Biochemist: Which surface of the target does the binder cover? The target is a Knr4/Smi1-like domain-containing protein from Virgisporangium, and the binder is a 66-residue minibinder.
Target sequence: MADSDIRPYGRLDPGRLAMLETGLGRTLPPVYRAWLGATNGAYIVGEHGIPGCPFVLFEERPLFGVHQHFRPFDLFAADALYRRPWLSTDHLVFAAPSGGLLVVRVSPPAADAIFFLPEDAMTGQPGAAADAVRERHLVPLADDINDFGHQLRTLVTA
Starting design: MKLTKEEKKEKFKNRVLKTAKKDFIKFAKMEGVEVDEKDKAKTNKIMSKFLDKFLEENPGFLDGEN

The predicted pose of the binder on its target:
């Protein structure tokens, strides 16, 4: 349940969104693409998660957007750092929380679906065969990024 | 107590300087940009310049900062 602590960065210029797709070599799935255009990702204030899932989002682990001038928040930089070692181009990493990776499926079937890759599955060598093995460990979280956002909860800290 | 635009900017930038510096350095090294982790003042200045451009690209973002 998002509030003032999940803060969209702002609208993303359509030209910059198209440049991201060109740079990735992939067309984004429609619900995620619309969400990215409307928000350009989100800054997270305080710890957030989904009950039963071991990941934690917080200020250092935002939802990525197109931020070429600040790499820690940038989708394209995250693709190089987080996706390439572990996952095929059928997925896009949109956040790297503690505990693993959050991804959106780009390719049919189930384009727009949201998954979690547990960090325990982030092993082995780069390569398509190993990507396929790792992708069998993806945990389904949501039908799309909007449903994912509705599931997020502030985690109570002691 | 309303913060001015400049106060919101400084509050946000200080939080990011505290929380994202390790990631910033990691990405800088990956791209071959020299960053001296031990020179915090210089690193902060570099990060601050990038954050200024980030804020220029996302007008209205600071409206949510309290």
């Amino acid at each position: 349940m998002a509030d003032s602590d999940i803060r969209p960065y702002g609208r993303l210029d359509p030209g910059r969104l198209a440049m991201l797709e060109t740079g990735l070599g992939r067309t984004l799935p429609p619900v995620y693409r619309a969400w990215l255009g409307a928000t350009n990702g989100a800054y997270i204030v305080g710890e957030h998660g989904i009950p039963g899932c071991p990941f934690v989002l917080f200020e250092e682990r935002p939802l990525f957007g197109v931020h070429q001038h600040f790499r820690p928040f940038d989708l394209f930089a995250a693709d190089a750092l987080y996706r390439r070692p572990w996952l095929s181009t059928d997925h896009l990493v949109f956040a790297a929380p503690s505990g693993g990776l959050l991804v959106v499926r780009v390719s049919p079937p189930a384009a727009d679906a949201i998954f979690f890759l547990p960090e325990d599955a982030m092993t082995g060598q780069p390569g398509a065969a190993a990507d396929a093995v790792r992708e069998r460990h993806l945990v389904p979280l949501a039908d799309d990024i909007n449903d994912f956002g509705h599931q997020l909860r502030t985690l109570v800290t002691a | 107590m309303k913060l001015t635009k400049e106060e919101k900017k400084e509050k946000f930038k200080n939080r990011v300087l505290k929380t994202a510096k390790k990631d910033f350095i990691k990405f800088a090294k990956m791209e071959g940009v020299e960053v001296d982790e031990k020179d915090k003042a210089k690193t902060n200045k570099i990060m601050s310049k990038f954050l200024d451009k980030f804020l220029e690209e996302n007008p209205g973002f600071l409206d949510g900062e309290n």

Structural biologist: A mixed one. Aromatic rings, prolines and small greasy residues lie among arginines, histidines and a few acids, so the binder needs both oily and charged side chains. It offers two helices and a loop near its C-terminal end. Every structure and every effect on binding we discuss is computed; none is measured. For the starting design, the prediction gives no pose we can trust, so its contacts are unknown.

Biochemist: Then take E57Q, on helix 2. What E57 touches can't be said. Pick the right word for the E57Q variant's predicted binding: stronger or weaker?

Structural biologist: Stronger, by a plain margin, so Q57 enters the working design. In the model it hydrogen-bonds to the target's R16 and rests against H69. Glutamine is neutral but still polar, which fits those contacts. With no earlier pose to compare, why it beats glutamate stays open.

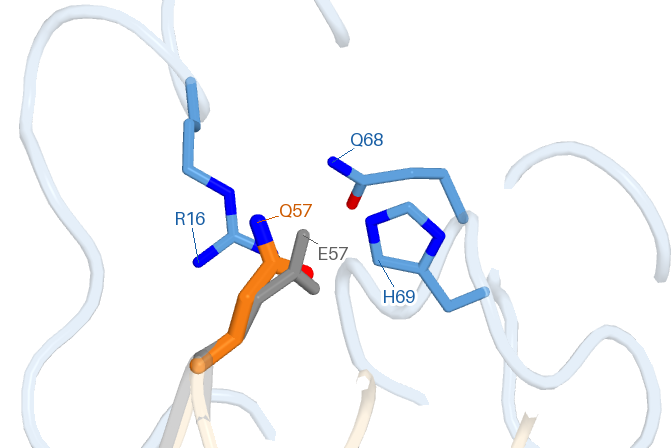
Close-up of E57Q with the target's R16, Q68 and H69; the old side chain is gray, the new one orange and the target's residues blue. These views use one predicted model apiece and draw its polar contacts as dashes; the text follows the consensus of the predictions, so the two can differ.

Biochemist: Next, F50L, also on helix 2. F50 lies against the target's H69. If F50L were made, would predicted binding to the target suffer?

Structural biologist: No, binding would actually improve, and by a large margin in the prediction. The working design now carries L50. The leucine still meets H69, while elsewhere the binder's M30 gains A80 and L81 and its F24 lets go of F70. Perhaps a smaller greasy side chain suits this spot better than a bulky ring, though the contact at position 50 itself hardly changes.

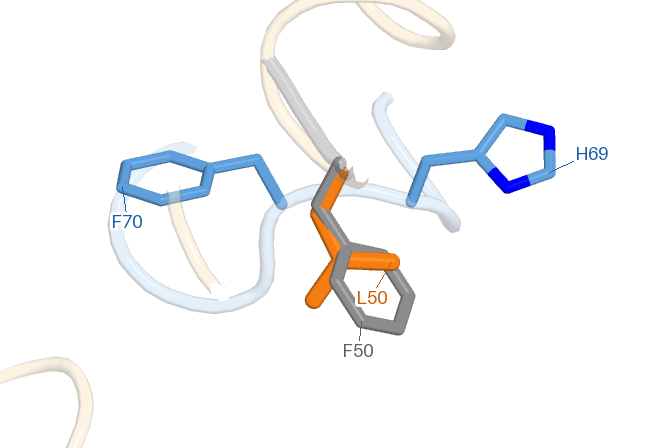
Close-up of F50L beside the target's H69 and F70.

Biochemist: On helix 1, E31 lies along the target's R71 and forms a salt bridge with it. Would E31S help or hurt the predicted interaction with the target?

Structural biologist: Hurt, badly, so E31 stays. The serine is modelled hydrogen-bonding to R71, but it has no charge to offer. Losing the opposite charge facing an arginine is the likely reason.

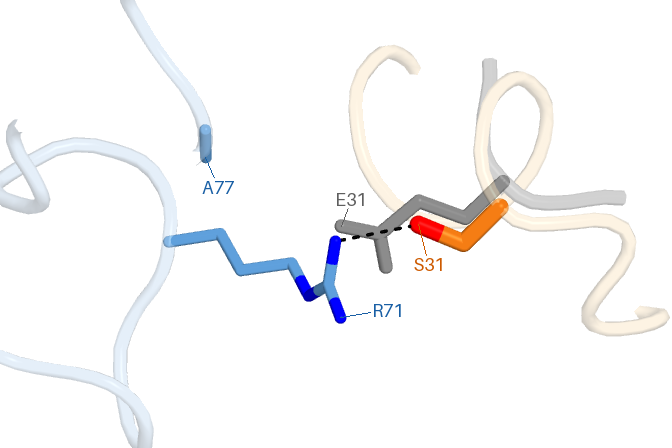
Close-up of E31S with the target's R71 and A77.

Biochemist: Now two swaps at once, K26F and L51N. K26, on helix 1, rests on the target's L81; L51, on helix 2, rests on F70. Would the pair be a gain or a loss for predicted binding to the target?

Structural biologist: A loss, and a large one; neither swap is kept. The variant has no trustworthy pose, so both contacts drop out of view. Asparagine is a polar replacement for a greasy residue facing a phenylalanine, which may count against it, but the pair can't be split to say which swap does the harm.

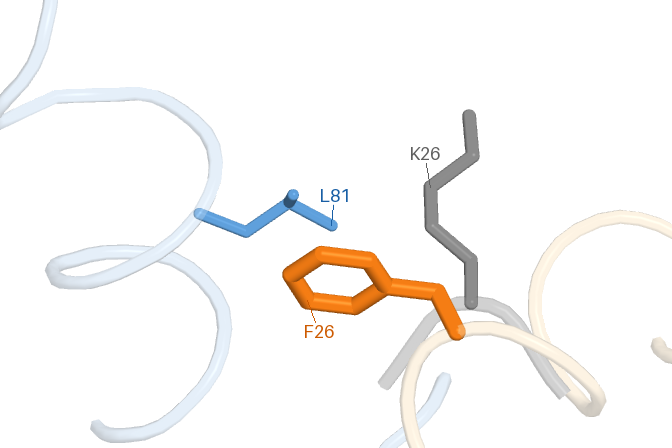
Close-up of K26F with the target's L81.

Biochemist: Another pair, F12M with F54I. F12, on helix 1, sits against the target's Y43. F54, on helix 2, touches Y9, H67, F70 and F73. When comparing with the working design, does this version have improved predicted binding to the target?

Structural biologist: No, binding is predicted to decline sharply, and the working design keeps both phenylalanines. No reliable pose remains. Both swaps give up an aromatic ring that faces aromatic neighbors, a plausible cause, but the variant doesn't show how much each one matters.

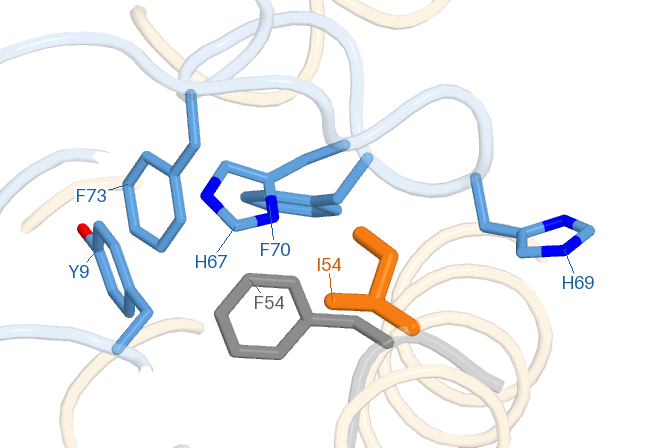
Close-up of F54I, laid onto the earlier design's pose, with the target's Y9, H67, H69, F70 and F73.

Biochemist: Just past helix 2, in the loop, N58 touches the target's Y9 and hydrogen-bonds to N40. Pick the right word for the N58E variant's predicted binding: stronger or weaker?

Structural biologist: Weaker, by a wide margin, so N58 stays. The model can't place the variant with confidence, so there are no new contacts to read. Glutamate is longer than asparagine and brings a negative charge, and one or both may not suit this spot.

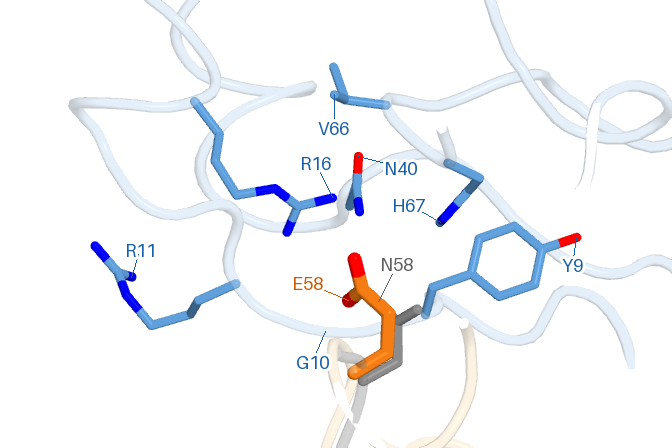
Close-up of N58E, laid onto the earlier design's pose, with the target's Y9, G10, R11, R16, N40, V66 and H67.

Biochemist: Back on helix 2, consider F54Y together with Q57V. F54 touches the target's Y9, H67, F70 and F73, while Q57 hydrogen-bonds to R16 and lies on H69. If both were made, would predicted binding to the target suffer?

Structural biologist: Yes, binding would suffer greatly in the prediction, and the working design is unchanged. Again the pose is lost. Valine's side chain can't hydrogen-bond to R16, and tyrosine adds a polar hydroxyl among mostly greasy neighbors. Either could be to blame.

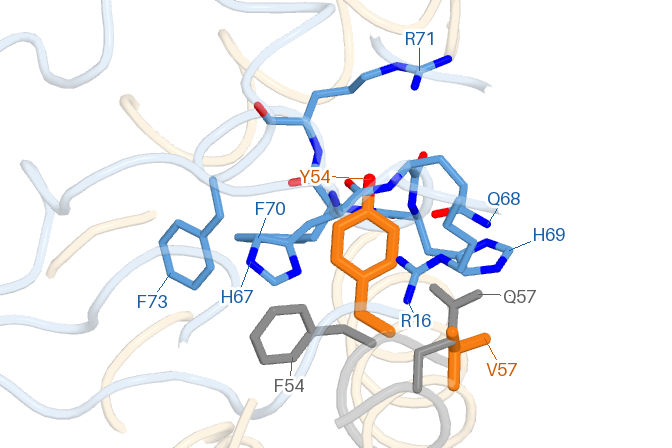
Close-up of F54Y and Q57V, laid onto the earlier design's pose, with the target's R16, H67, Q68, H69, F70, R71 and F73.

Biochemist: Consider D23E plus G64S. D23, on helix 1, forms a salt bridge with the target's R61 and touches P72. G64, in the loop, only just reaches R7. Would the pair help or hurt the predicted interaction with the target?

Structural biologist: Help, by a plain margin. Both swaps join the working design. E23 keeps the salt bridge and the P72 contact and adds a hydrogen bond to Y82, perhaps because its side chain is longer. S64 meets R7 as marginally as the glycine did. That makes D23E the more visible change, but the two came together, so the credit stays shared. Elsewhere, F24 now touches F70 and K26 comes close to R61, a like charge, while F54 loses F70 and N58 loses its hydrogen bond to N40.

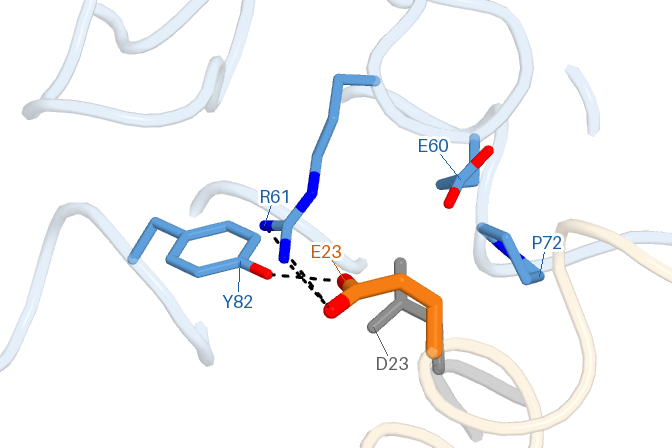
Close-up of D23E with the target's E60, R61, P72 and Y82.

Biochemist: Next, E31D with N58E. E31 packs along the target's R71 and forms a salt bridge with it; N58 now touches only Y9. Would this pair be a gain or a loss for predicted binding to the target?

Structural biologist: A loss, a large one, so E31 and N58 remain. The result is striking because the modelled contacts look busy: D31 keeps the salt bridge, though not the packing, and E58 forms a salt bridge with R16, hydrogen-bonds to N40 and H67, and touches H67. Yet Y9 is given up, K26 leaves L81 and L50 leaves H69. Those lost contacts may outweigh the new polar ones. N58E also fared badly alone, in the earlier working design, but the share owed to E31D is unknown.

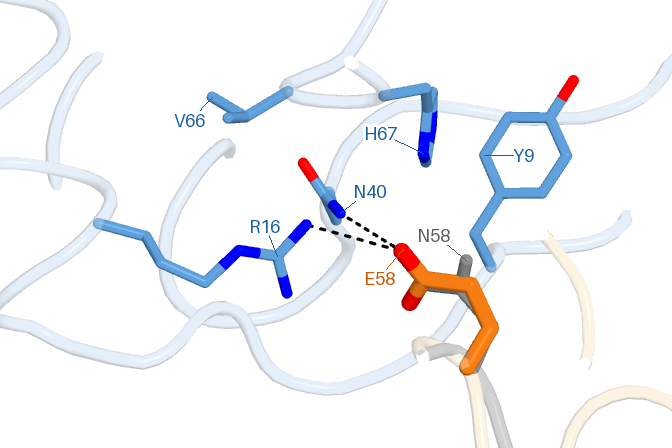
Close-up of N58E with the target's Y9, R16, N40, V66 and H67.

Biochemist: Further along the loop, F61 packs against the target's P8, Y9 and Y43. When comparing with the working design, does the F61I version have improved predicted binding to the target?

Structural biologist: No, binding is predicted to decline severely, and F61 stays. The variant has no dependable pose. Isoleucine is greasy too, so the likely loss is the flat aromatic ring, which suits a proline and two tyrosines.

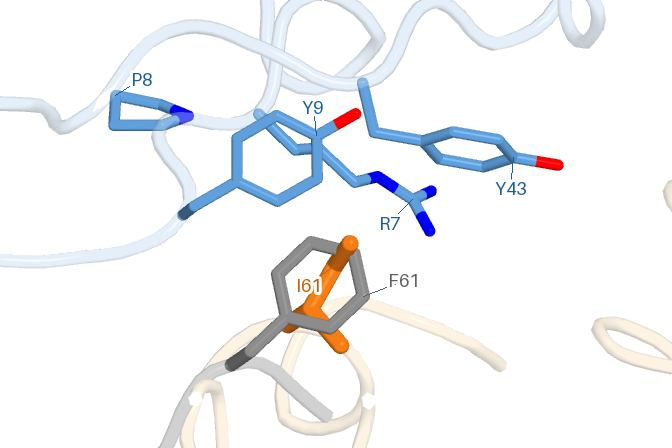
Close-up of F61I with the target's R7, P8, Y9 and Y43.

Biochemist: F12, near the start of helix 1, rests on the target's Y43. Pick the right word for the F12I variant's predicted binding: stronger or weaker?

Structural biologist: Weaker, by a large margin, so F12 is retained. Confidence in the pose disappears. The simplest inference is that Y43 prefers an aromatic partner to a branched aliphatic one.

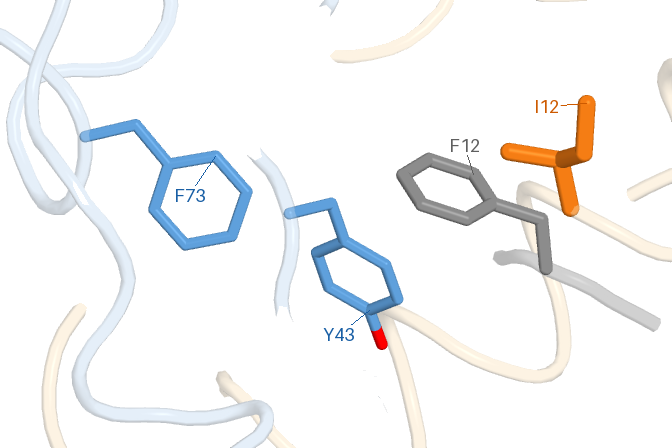
Close-up of F12I with the target's Y43 and F73.

Biochemist: What about T19K alongside F61I? T19, on helix 1, lies against two acids of the target, E59 and E60; F61 touches P8, Y9 and Y43. If both were made, would predicted binding to the target suffer?

Structural biologist: Yes, binding would suffer heavily in the prediction, and neither swap is adopted. A lysine facing two glutamates sounds attractive, but no reliable pose shows it meeting them. F61I does comparable damage alone, so whatever T19K contributes is hidden; it is certainly not enough to rescue the pair.

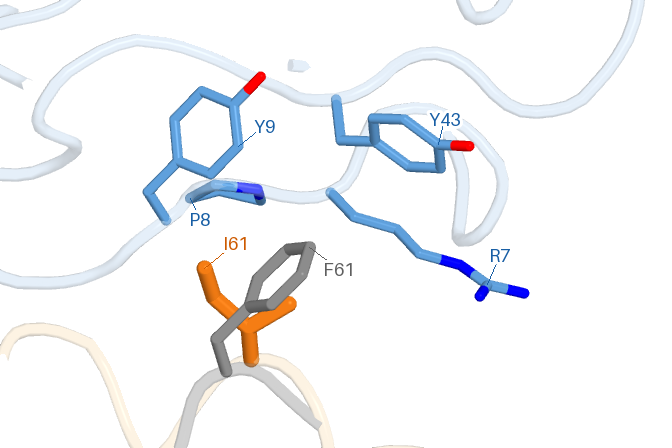
Close-up of F61I, laid onto the earlier design's pose, with the target's R7, P8, Y9 and Y43.

Biochemist: On helix 2, L51 packs against the target's F70. Would L51Y help or hurt the predicted interaction with the target?

Structural biologist: Hurt, strongly; L51 stays. Y51 still touches F70, so the direct contact doesn't explain the result. Around it, the binder's R15 trades its hydrogen bond to Y43 for a salt bridge with E59, V16 reaches Y43, L17 reaches F70, and F24 loses F70. Tyrosine is much larger than leucine, and that bulk may be what disturbs the arrangement.

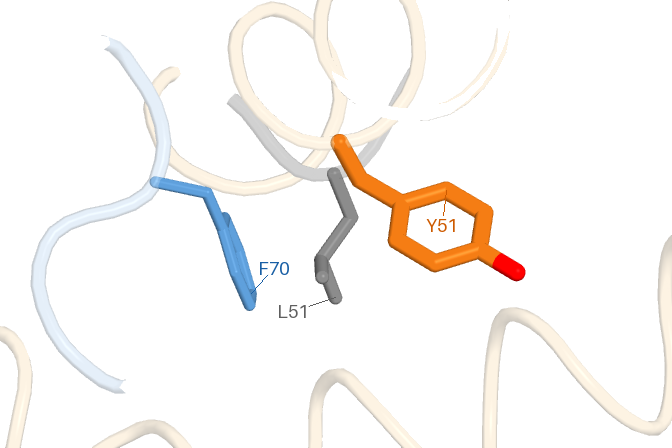
Close-up of L51Y with the target's F70.

Biochemist: A subtle one: L50I, where L50 lies on the target's H69. Would it be a gain or a loss for predicted binding to the target?

Structural biologist: A loss, and surprisingly a large one, so L50 holds its place. The pose is no longer trustworthy. The two side chains have the same atoms and are equally greasy, differing only in where they branch. Shape is therefore the likely issue, but the contacts can't confirm it.

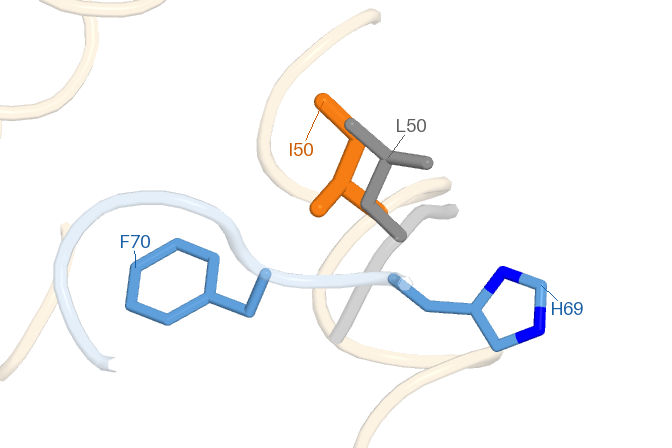
Close-up of L50I with the target's H69 and F70.

Biochemist: Take F27H with L50D. F27, on helix 1, touches the target's R71, P72, A77, A78, L81 and Y82; L50 touches H69. When comparing with the working design, does this version have improved predicted binding to the target?

Structural biologist: No, binding is predicted to decline by a wide margin, and both original residues stay. H27 keeps R71, P72, A77 and L81 but loses A78 and Y82, while D50 still meets H69. Each swap puts a more polar side chain where a greasy one sat, a likely handicap, though their effects can't be separated.

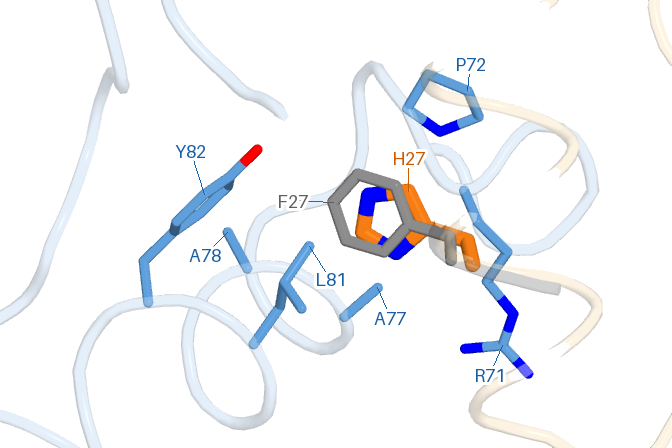
Close-up of F27H with the target's R71, P72, A77, A78, L81 and Y82.

Biochemist: Now K18R with E23I, both on helix 1. K18 has no steady contact with the target. E23 forms a salt bridge with R61, hydrogen-bonds to Y82 and touches P72. Pick the right word for this variant's predicted binding: stronger or weaker?

Structural biologist: Neither; about equal, so the working design keeps K18 and E23. R18 finds no steady contact either. I23 gives up the salt bridge and the hydrogen bond but still packs on R61 and P72. Greasy contact may make up for the lost polar ones. There are small shifts elsewhere too: F54 regains F70, while V16 loses F73 and F61 loses P8.

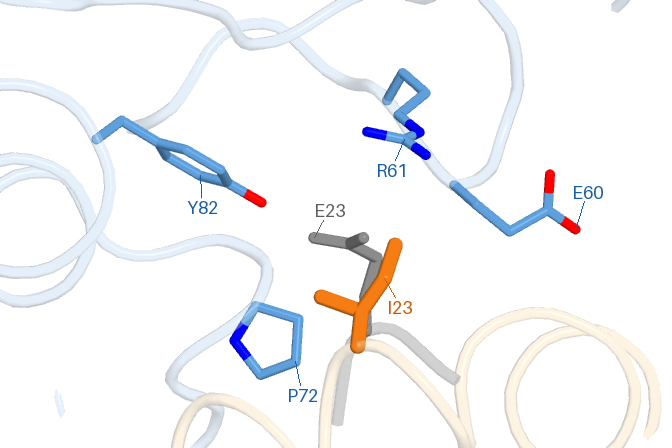
Close-up of E23I with the target's E60, R61, P72 and Y82.

Biochemist: In the working design F54 touches the target's Y9, H67 and F73. If F54Q were made, would predicted binding to the target suffer?

Structural biologist: Yes, binding would suffer greatly in the prediction, and F54 stays. No credible pose survives. Glutamine is polar and has no ring, a poor match for a largely aromatic pocket.

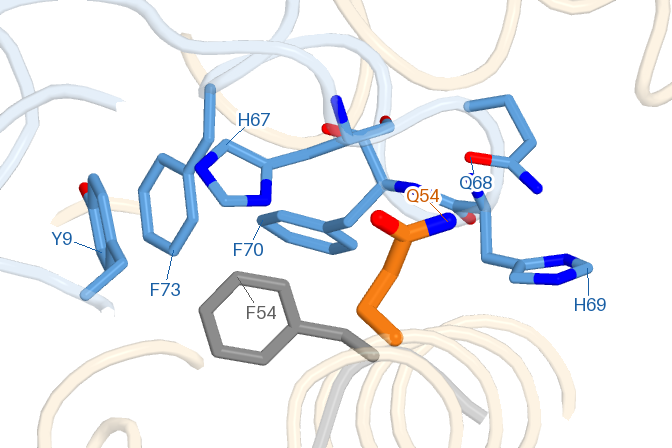
Close-up of F54Q, laid onto the earlier design's pose, with the target's Y9, H67, Q68, H69, F70 and F73.

Biochemist: And F54Y at the same place, with the same Y9, H67 and F73 contacts at stake? Would it help or hurt the predicted interaction with the target?

Structural biologist: Hurt, again by a large margin, so the phenylalanine remains. The pose is lost here as well. Tyrosine keeps the ring and adds one hydroxyl, so the added polarity or size is the likely problem. It also shows that F54Y is damaging without Q57V beside it.

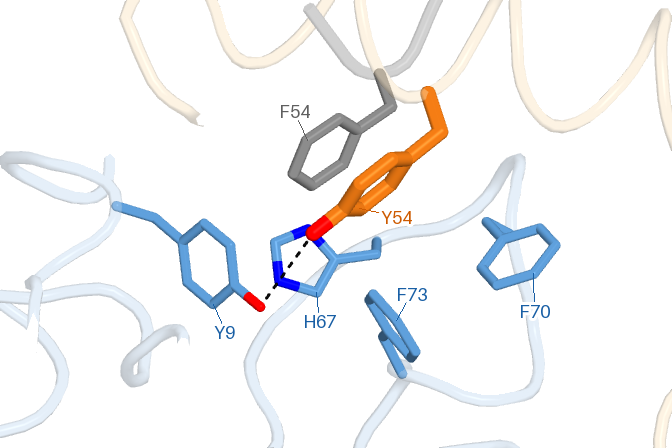
Close-up of F54Y with the target's Y9, H67, F70 and F73.

Biochemist: Return to E31, which packs along the target's R71 and pairs with it in a salt bridge. Would E31R be a gain or a loss for predicted binding to the target?

Structural biologist: A loss, a large one, and E31 stays. The variant has no confident placement. Arginine facing arginine puts like charges together, so repulsion in place of attraction is the natural inference.

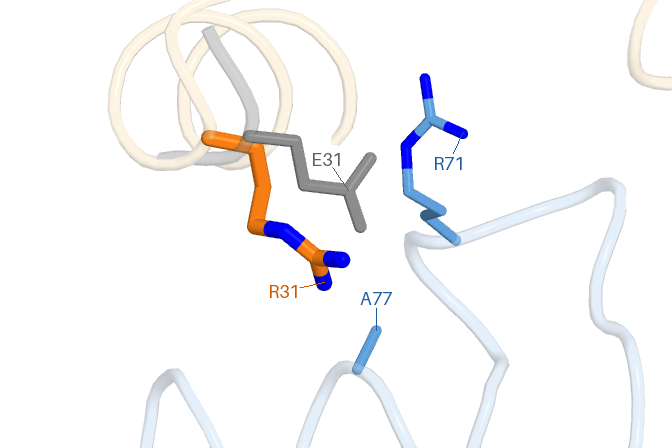
Close-up of E31R with the target's R71 and A77.

Biochemist: So which design stands as the overall best?

Structural biologist: The one carrying E57Q, F50L, D23E and G64S. It is predicted to bind far better than the starting design, and its modelled pose is confident.
Final design: MKLTKEEKKEKFKNRVLKTAKKEFIKFAKMEGVEVDEKDKAKTNKIMSKLLDKFLEQNPGFLDSEN

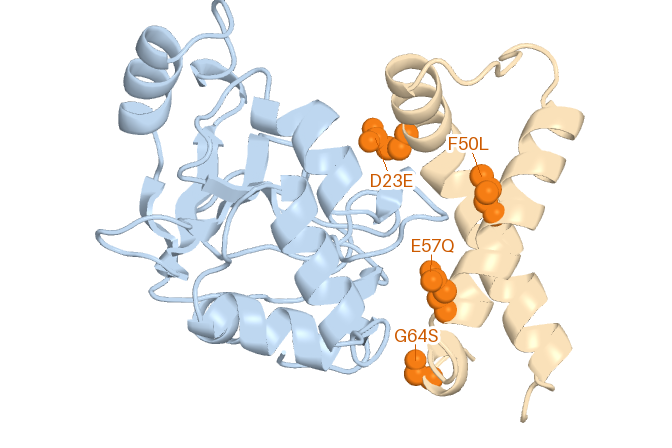
The whole final complex, with the target pale blue, the binder pale orange, and the side chains that differ from the start as orange spheres.

Biochemist: What, then, does this target want from a binder?

Structural biologist: Above all, the predictions favor phenylalanine at three binder positions: F12 against Y43, F54 against Y9, H67 and F73, and F61 against P8, Y9 and Y43. Isoleucine fails alone at 12 and 61, and at 54 even tyrosine is too much of a change. On helix 2, they favor leucine at 50, over both phenylalanine and isoleucine, and leucine at 51, where tyrosine is costly. F27 covers a greasy patch around P72, A77 and L81 and probably should stay greasy, though it was changed only alongside L50D.

Charge matters most at E31, facing R71: serine and arginine both do large predicted harm, while aspartate was tried only with N58E. At 23, a glutamate reaching R61 and Y82 looks good, but isoleucine does about as well in a paired variant, so an acid there seems useful rather than essential. Q57 suits R16 and H69, and valine there is doubtful. At 58, the predictions favor a small, neutral asparagine over glutamate, even when glutamate gains polar contacts.

The thing to avoid is judging a swap by its contact count. Several variants keep or even add contacts and are still predicted to bind far worse.